Designing a minibinder against a VC0181 family protein

An exposed patch of beta strands poses a mixed chemical problem: a binder must cover nonpolar side chains while accommodating polar and charged neighbors that are already well solvated by water. Here the patch belongs to an integrative and conjugative element protein of the VC0181 family, and a 91-residue minibinder approaches it with two helices. All structures and binding effects below are computed estimates that experiments would have to confirm.

Target sequence, possibly one domain of the protein: MIFTVPELQGLYVLVESNVLDVICAYRQDSQKKHEAGGALMGYRSGQHLHVLHATVPMPLDRSSRISFERLDPGHQLAVTRAWEESQGRVDYLGDWHTHPQWNPSPSGIDYKEWAKLGSTLNKPLLFLIVGKREKIFAAYHVDQKAMPLTADE

Starting binder: NDEAADFILLIYAMAKARVRKNGGKALSKEAVAAFAKTMYKVAIPQKVTAEEAEAIIAGLPDGTKEERLAKKMMKKFLKELKKLEKKQAAQ

Computed backbone of the complex, before any changes:
């Protein structure tokens, strides 16, 4: 899936279809499902982002129906291994998680977590929220600003 | 250089994504031309030269139909990049 940033002409974010298949399998399509999430990894090409991999929920993560905390050290281990195996070309790109709503939108908690990650890493980041059905909210985060992405047809 | 290669690989991945969205079939000549023009505009701030792009594009995978179709789109992008460089050199 190709995304554009309406406020930044000529900027592209590409999410590989295998990544979408992985994260969309965790949709909260029943009332008992907890939020899921993980890390996104891939290439940086200037400010462009190319998502190749995602991690999935792990045993030490904490979740509820309305929250997900990525706490398992396996997420960072996967990022470190991908970076080592690619000789430094595959980098951490951001996070994904699910929302139980049909129209996913970021919560105040989501924005606070994104600002914390942005201040720590000081790099462009991608955040994906997978909705209950087919909709995905995507944001490009740079300079403490989360800019909604648009799917490029 | 690594930055040029990463950028060309990104454009190639986008070309493949366009072929997949088109049912694995070749895009129209107009759509390929639009892709090439859009991508060379993205290339300007990356400072990728036509010489660098040509060398990297020549080495792209082309063992599948999708890859061959995407590589044809990359060659159209290269033509637009070469035109831009000639125009700049004439000024």
């Amino acid at each position: 899936m190709i995304f554009t940033v309406p406020e930044l002409q000529g900027l592209y974010v590409l999410v590989e279809s295998n990544v979408l298949d992985v994260i969309c399998a965790y949709r909260q399509d029943s009332q008992k499902k907890h939020e899921a999430g993980g890390a996104l990894m891939g290439y940086r090409s200037g400010q462009h982002l190319h998502v190749l991999h995602a991690t999935v929920p792990m045993p030490l993560d904490r979740s509820s129906r309305i929250s997900f905390e990525r706490l398992d050290p396996g997420h960072q281990l996967a990022v470190t291994r991908a970076w080592e195996e690619s000789q430094g070309r595959v980098d951490y790109l951001g996070d994904w998680h699910t929302h139980p709503q049909w129209n996913p939108s970021p919560s105040g908690i989501d924005y606070k977590e994104w600002a914390k990650l942005g201040s720590t890493l000081n790099k462009p980041l991608l955040f994906l929220i997978v909705g209950k059905r087919e909709k995905i909210f995507a944001a490009y985060h740079v300079d403490q600003k989360a800019m909604p992405l648009t799917a490029d047809e | 250089n690594d930055e040029a290669a990463d950028f060309i690989l990104l454009i190639y991945a986008m070309a493949k994504a366009r072929v997949r969205k088109n049912g694995g079939k070749a895009l129209s000549k107009e759509a390929v031309a639009a892709f090439a023009k859009t991508m060379y505009k993205v290339a300007i701030p990356q400072k990728v030269t036509a010489e660098e792009a040509e060398a990297i594009i020549a080495g792209l995978p082309d063992g599948t139909k999708e890859e061959r179709l995407a590589k044809k789109m990359m060659k159209k992008f290269l033509k637009e990049l070469k035109k831009l460089e000639k125009k700049q050199a004439a000024q």

In helix 1 of the starting binder, L10 rests on target L14, H48 and H50, M14 on target I2 and Y12, and A17 on target I2. Binder R18 forms a salt bridge with target D152, and binder K21 hydrogen-bonds to the backbone of target E153. From helix 2, M39 and V42 both meet target Y12. Each mutant carries replacements in the binder and is compared with the parent, the best design so far.

1. L10->S is predicted to weaken binding. The leucine lies against target L14, H48 and H50, whereas the serine mutant cannot be placed reliably on the target. A small hydroxyl side chain probably cannot cover that leucine and those histidine rings. L10 stays.

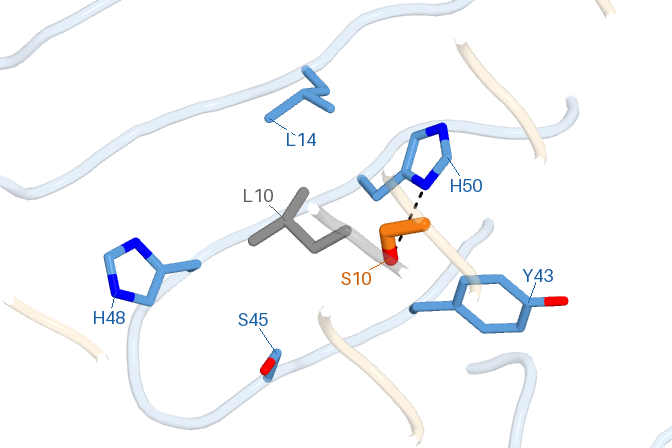
L10->S is shown with target L14, Y43, S45, H48 and H50, with the old side chain gray, the new one orange and target residues blue. Only one of the repeated predictions is pictured each time, with dashes for its possible hydrogen bonds; some don't hold up in repeat predictions, and the text doesn't count them.

2. With F7->E, computed binding goes down. This helix 1 phenylalanine only grazes target S45 and H48, yet glutamate leaves the binding geometry uncertain. A charge may be costly to shield from water even at so light a contact, and the parent is kept.

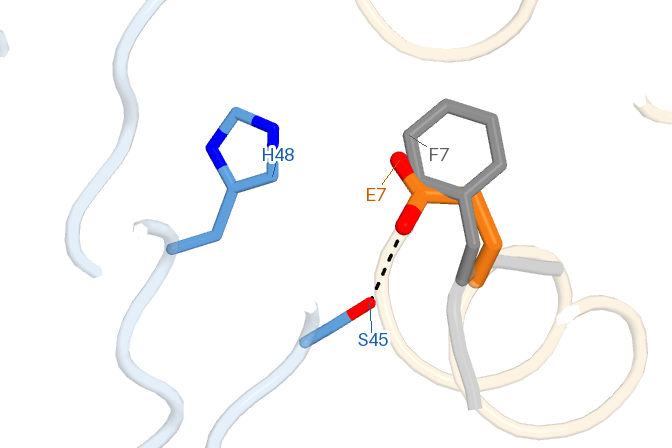
F7->E is shown beside target S45 and H48.

3. D2->H is computed to be favorable. At the start of helix 1, aspartate has no consistent partner, while histidine lies against target R89. A ring can stack on arginine's flat guanidinium group, which may outweigh the accompanying loss of contact between binder L10 and target L14. This mutant becomes the parent.

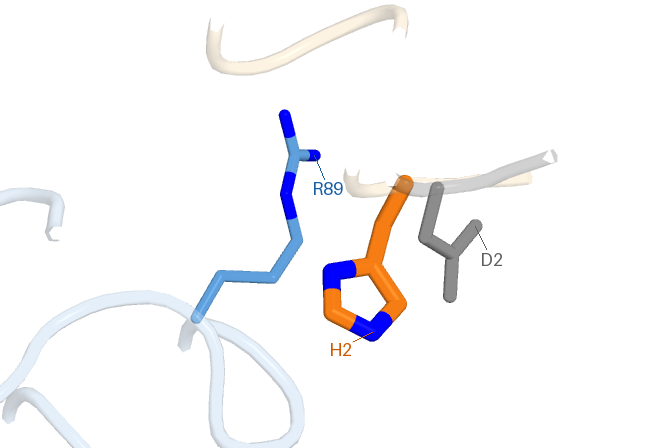
D2->H is shown beside target R89.

4. M39->V is expected to reduce affinity greatly. Methionine reaches from helix 2 to target Y12, and with valine no dependable complex emerges. The shorter, beta-branched side chain probably falls short of the ring and suits a helix less well. M39 is retained.

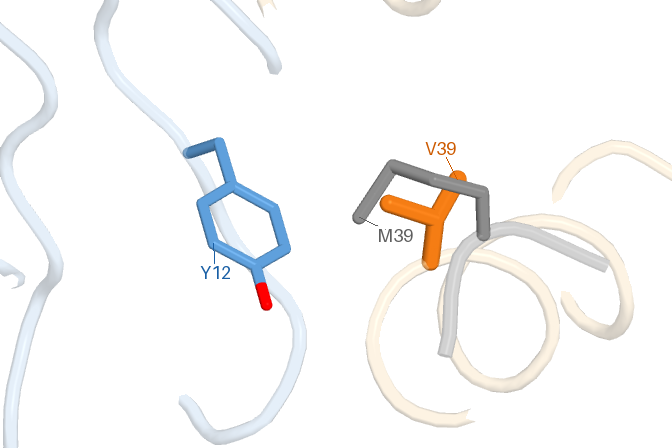
M39->V appears with target Y12.

5. Together, E3->R and M14->A send computed binding sharply down. In the parent, E3 brushes target S45 and M14 covers target I2, Y12 and L14; the mutant's placement is unresolved. Losing methionine's nonpolar bulk is a plausible cause, but the charge reversal may also matter. Neither replacement is kept.

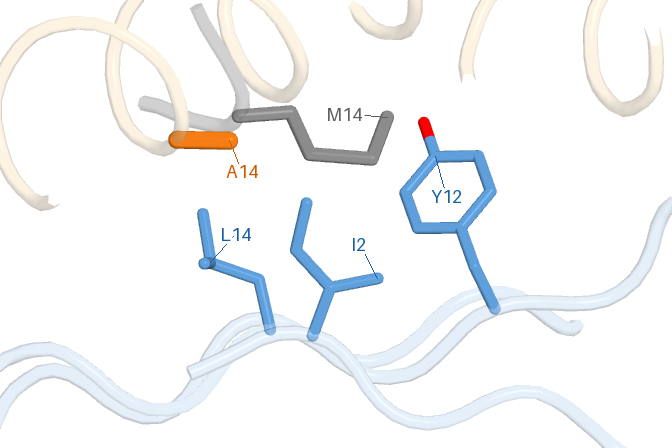
M14->A appears with target I2, Y12 and L14.

6. The pair H2->A and Q46->L is computed to be unfavorable. It removes the ring lying on target R89 and a helix 2 amide close to target S45, G46 and H48. The mutant's contacts cannot be assigned with confidence, and either loss could be responsible. The parent stands.

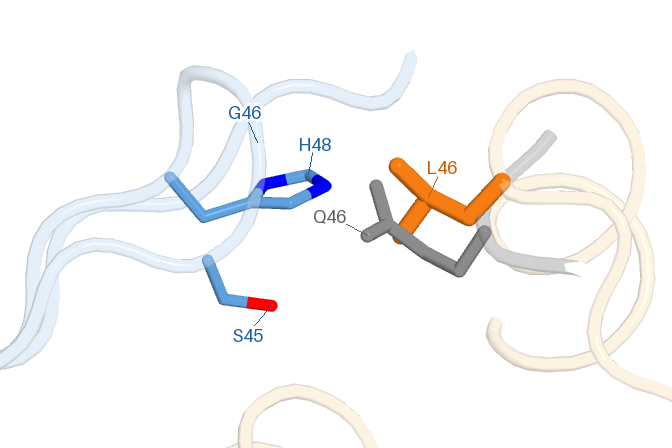
Q46->L is drawn near target S45, G46 and H48.

7. R18->Y leaves computed binding essentially unchanged. The salt bridge to target D152 becomes a hydrogen bond, the tyrosine leans on target I2, and binder L10 regains target L14. Added packing may offset the lost charge pair. R18 remains in the parent.

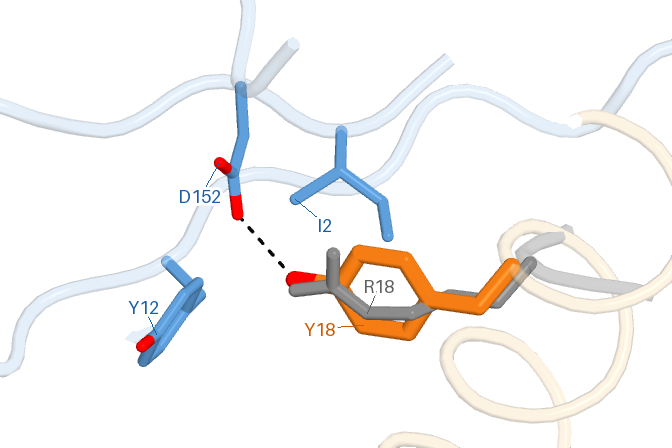
R18->Y is drawn with target I2, Y12 and D152.

8. V42->W is predicted to weaken binding severely. Valine sits against target Y12, but the tryptophan mutant finds no well-defined position. The large indole probably does not fit between helix 2 and the target, and the replacement is dropped.

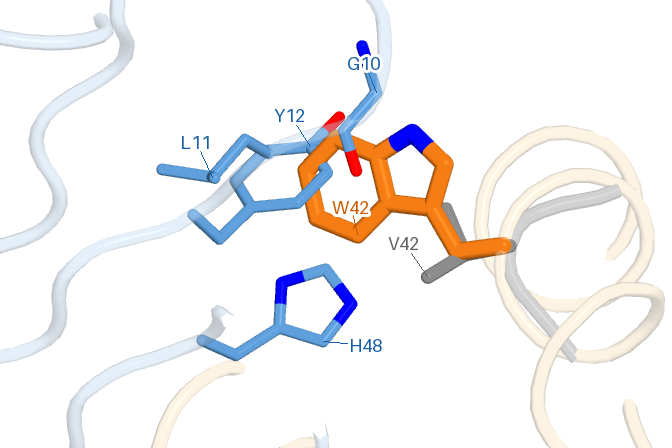
V42->W, laid onto the parent's pose, is shown with target G10, L11, Y12 and H48.

9. Combining D6->V with V42->N is computed to be strongly unfavorable. Binder D6 touches target Y43 and forms a salt bridge with target R89, while binder V42 meets target Y12. The mutant yields no trustworthy arrangement. Removing a paired charge and making a nonpolar contact polar could each hurt, and their effects cannot be separated. Both are discarded.

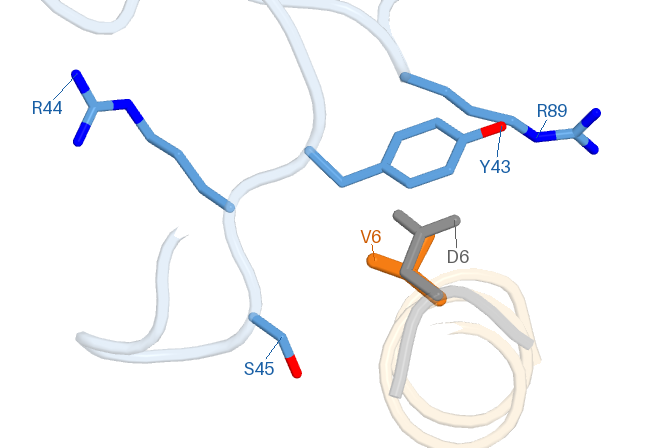
D6->V is shown with target Y43, R44, S45 and R89.

10. R20->K makes little difference to predicted binding. Arginine in helix 1 only skims target S17, whereas lysine hydrogen-bonds to it, but binder L9 loses contact with target Y43. These changes may cancel, and the parent keeps R20.

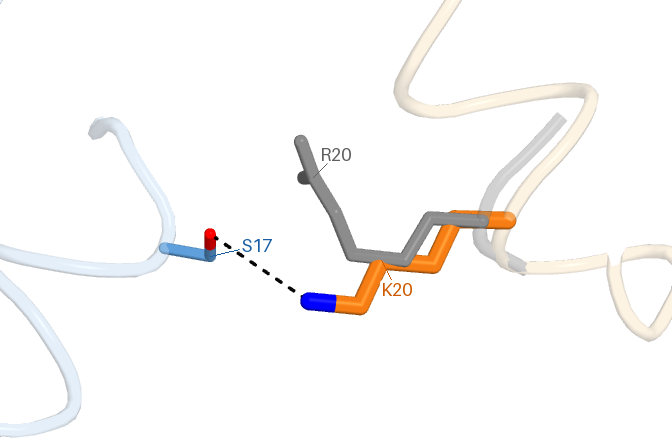
R20->K appears beside target S17.

11. F7->Q is expected to reduce affinity. Glutamine turns a glancing contact with target S45 into a hydrogen bond, so the contacts alone do not explain the decline. A new hydrogen bond replaces bonds to water and may not repay the loss of nonpolar surface. The parent is unchanged.

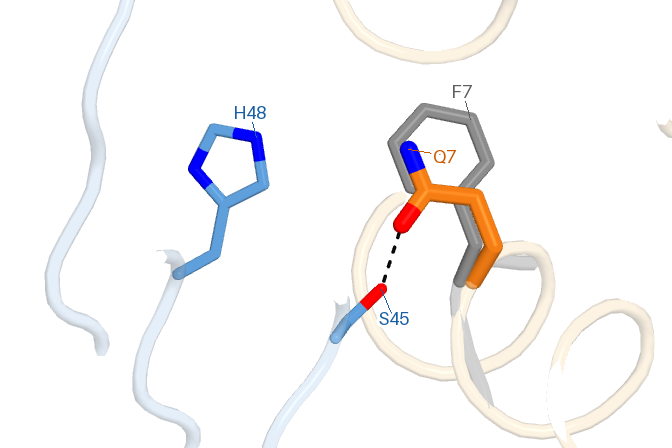
F7->Q appears beside target S45 and H48.

12. After E30->K, computed binding stays about level. Neither side chain at this helix 2 position engages the target consistently, which probably explains why a charge reversal is tolerated. Binder L9 again loses target Y43, without evident cost. The replacement is not carried forward.

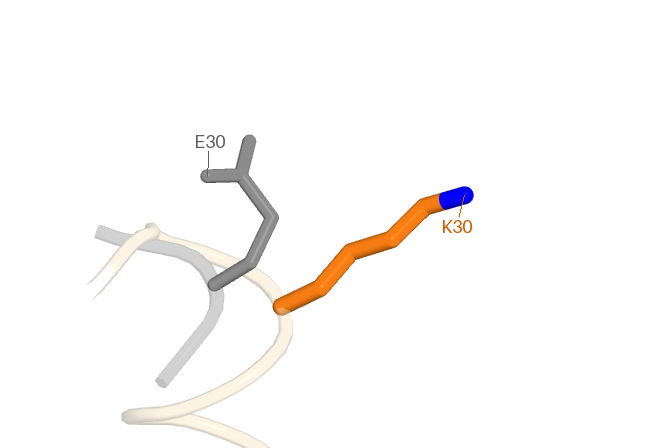
E30->K is shown with no target residue close enough to draw.

13. E3->N is predicted to weaken binding. Glutamate makes only marginal contact with target S45, and the mutant's position is uncertain, so the contacts offer little explanation. One possibility is that negative charge stabilizes the N-terminal end of helix 1. E3 stays.

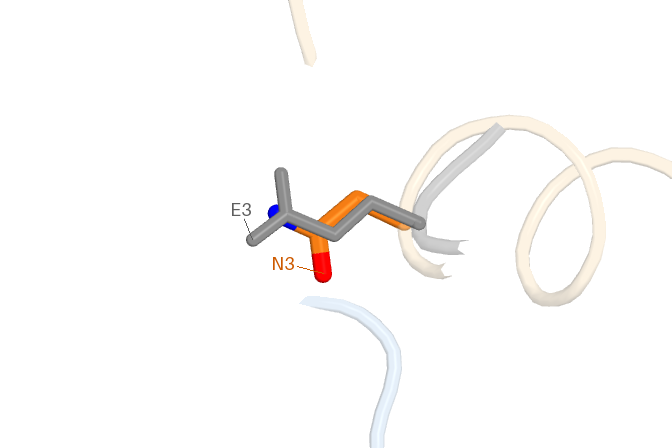
E3->N is shown with no target residue within drawing range.

14. With F7->L, computed binding goes up. Phenylalanine grazes target S45, and leucine lightly touches both S45 and H48, a difference too small to explain much. Since glutamate and glutamine both fare worse than phenylalanine, the position seems to prefer nonpolar side chains, and leucine may also favor the helix. This mutant is the new parent.

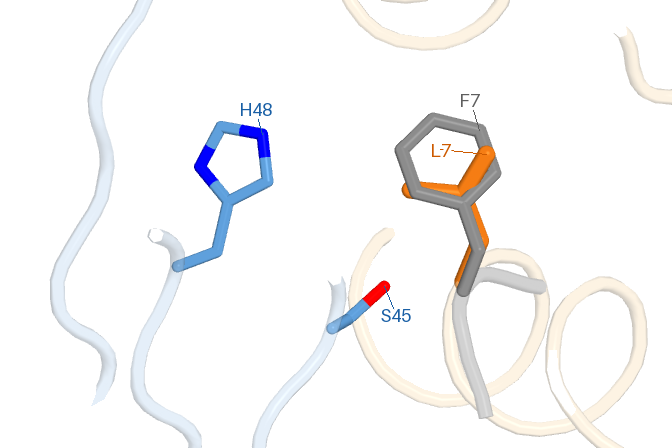
F7->L is drawn with target S45 and H48.

15. A13->G with R18->K is expected to enhance affinity greatly. In helix 1, alanine's packing against target L14 gives way to glycine's faint contact with target L14 and E16. Lysine keeps the salt bridge to target D152 and adds packing against target I2, while binder R20 gains a hydrogen bond to target S17. Lysine may combine the advantages of arginine and tyrosine, and glycine may let the helix settle differently, but neither replacement is tested alone. Both pass into the parent.

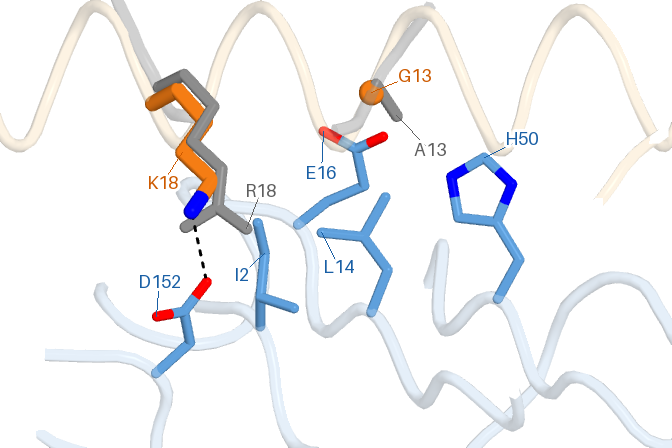
R18->K and A13->G are shown with target I2, L14, E16, H50 and D152.

16. A5->E with K16->R is predicted to strengthen binding. In helix 1, A5 scarcely reaches target R89, and K16 only brushes target E16. Now E5 lies along R89 and forms a salt bridge with it, and R16 forms one with E16. Better charge pairing probably explains the gain, though each replacement's share is unknown. Both are kept.

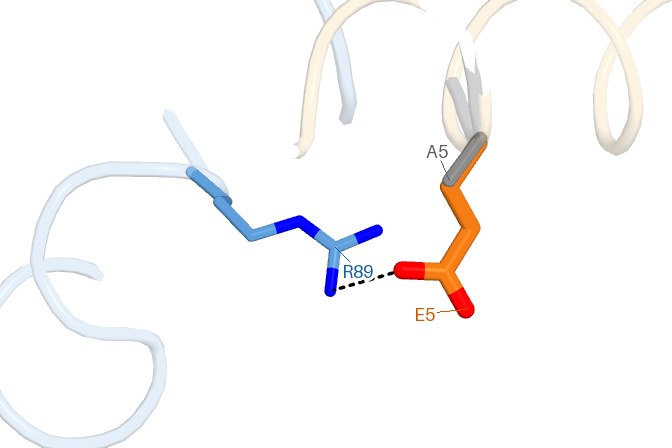
A5->E is shown beside target R89.

Mutant 16 is the best design overall, with computed binding far above that of the starting binder. It carries D2->H, A5->E, F7->L, A13->G, K16->R and R18->K.

Final binder: NHEAEDLILLIYGMARAKVRKNGGKALSKEAVAAFAKTMYKVAIPQKVTAEEAEAIIAGLPDGTKEERLAKKMMKKFLKELKKLEKKQAAQ

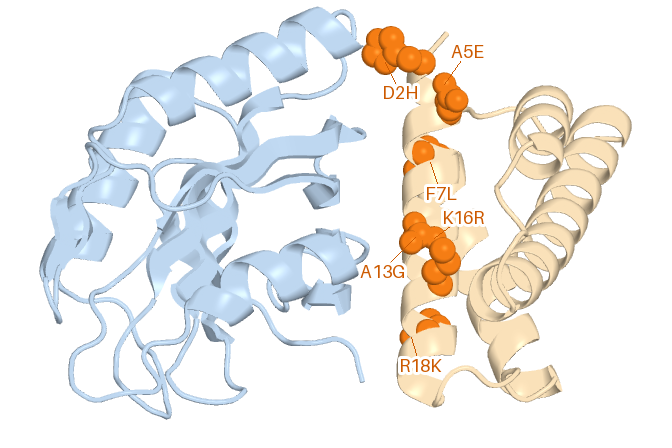
The whole final complex is shown with the target pale blue, the binder pale orange and side chains that differ from the start as orange spheres.

For this target, the predictions favor a nonpolar center of well-matched size. Binder L10 covers target L14, H48 and H50, binder M14 covers target I2, Y12 and L14, and binder A17 meets target I2. Helix 2 presents a long, flexible M39 and a compact V42 to target Y12. At binder position 7, leucine is preferred to phenylalanine, and both to the polar residues tried.

Around that center, the predictions favor complementary polar groups. Binder H2, E5 and D6 offer a ring and negative charges to target R89. Binder R16, K18 and K21 pair with target E16, D152 and E153, respectively, while binder R20 and Q46 hydrogen-bond to target S17 and S45. The gains from G13 with K18, and from E5 with R16, are supported only as pairs.

The predictions argue against shortening binder L10 or M39, putting a bulky ring at position 42, making position 7 polar, or exchanging E3 for asparagine. Trimming M14, removing the charge of D6 and making position 42 polar also look risky, although that evidence comes only from double mutants.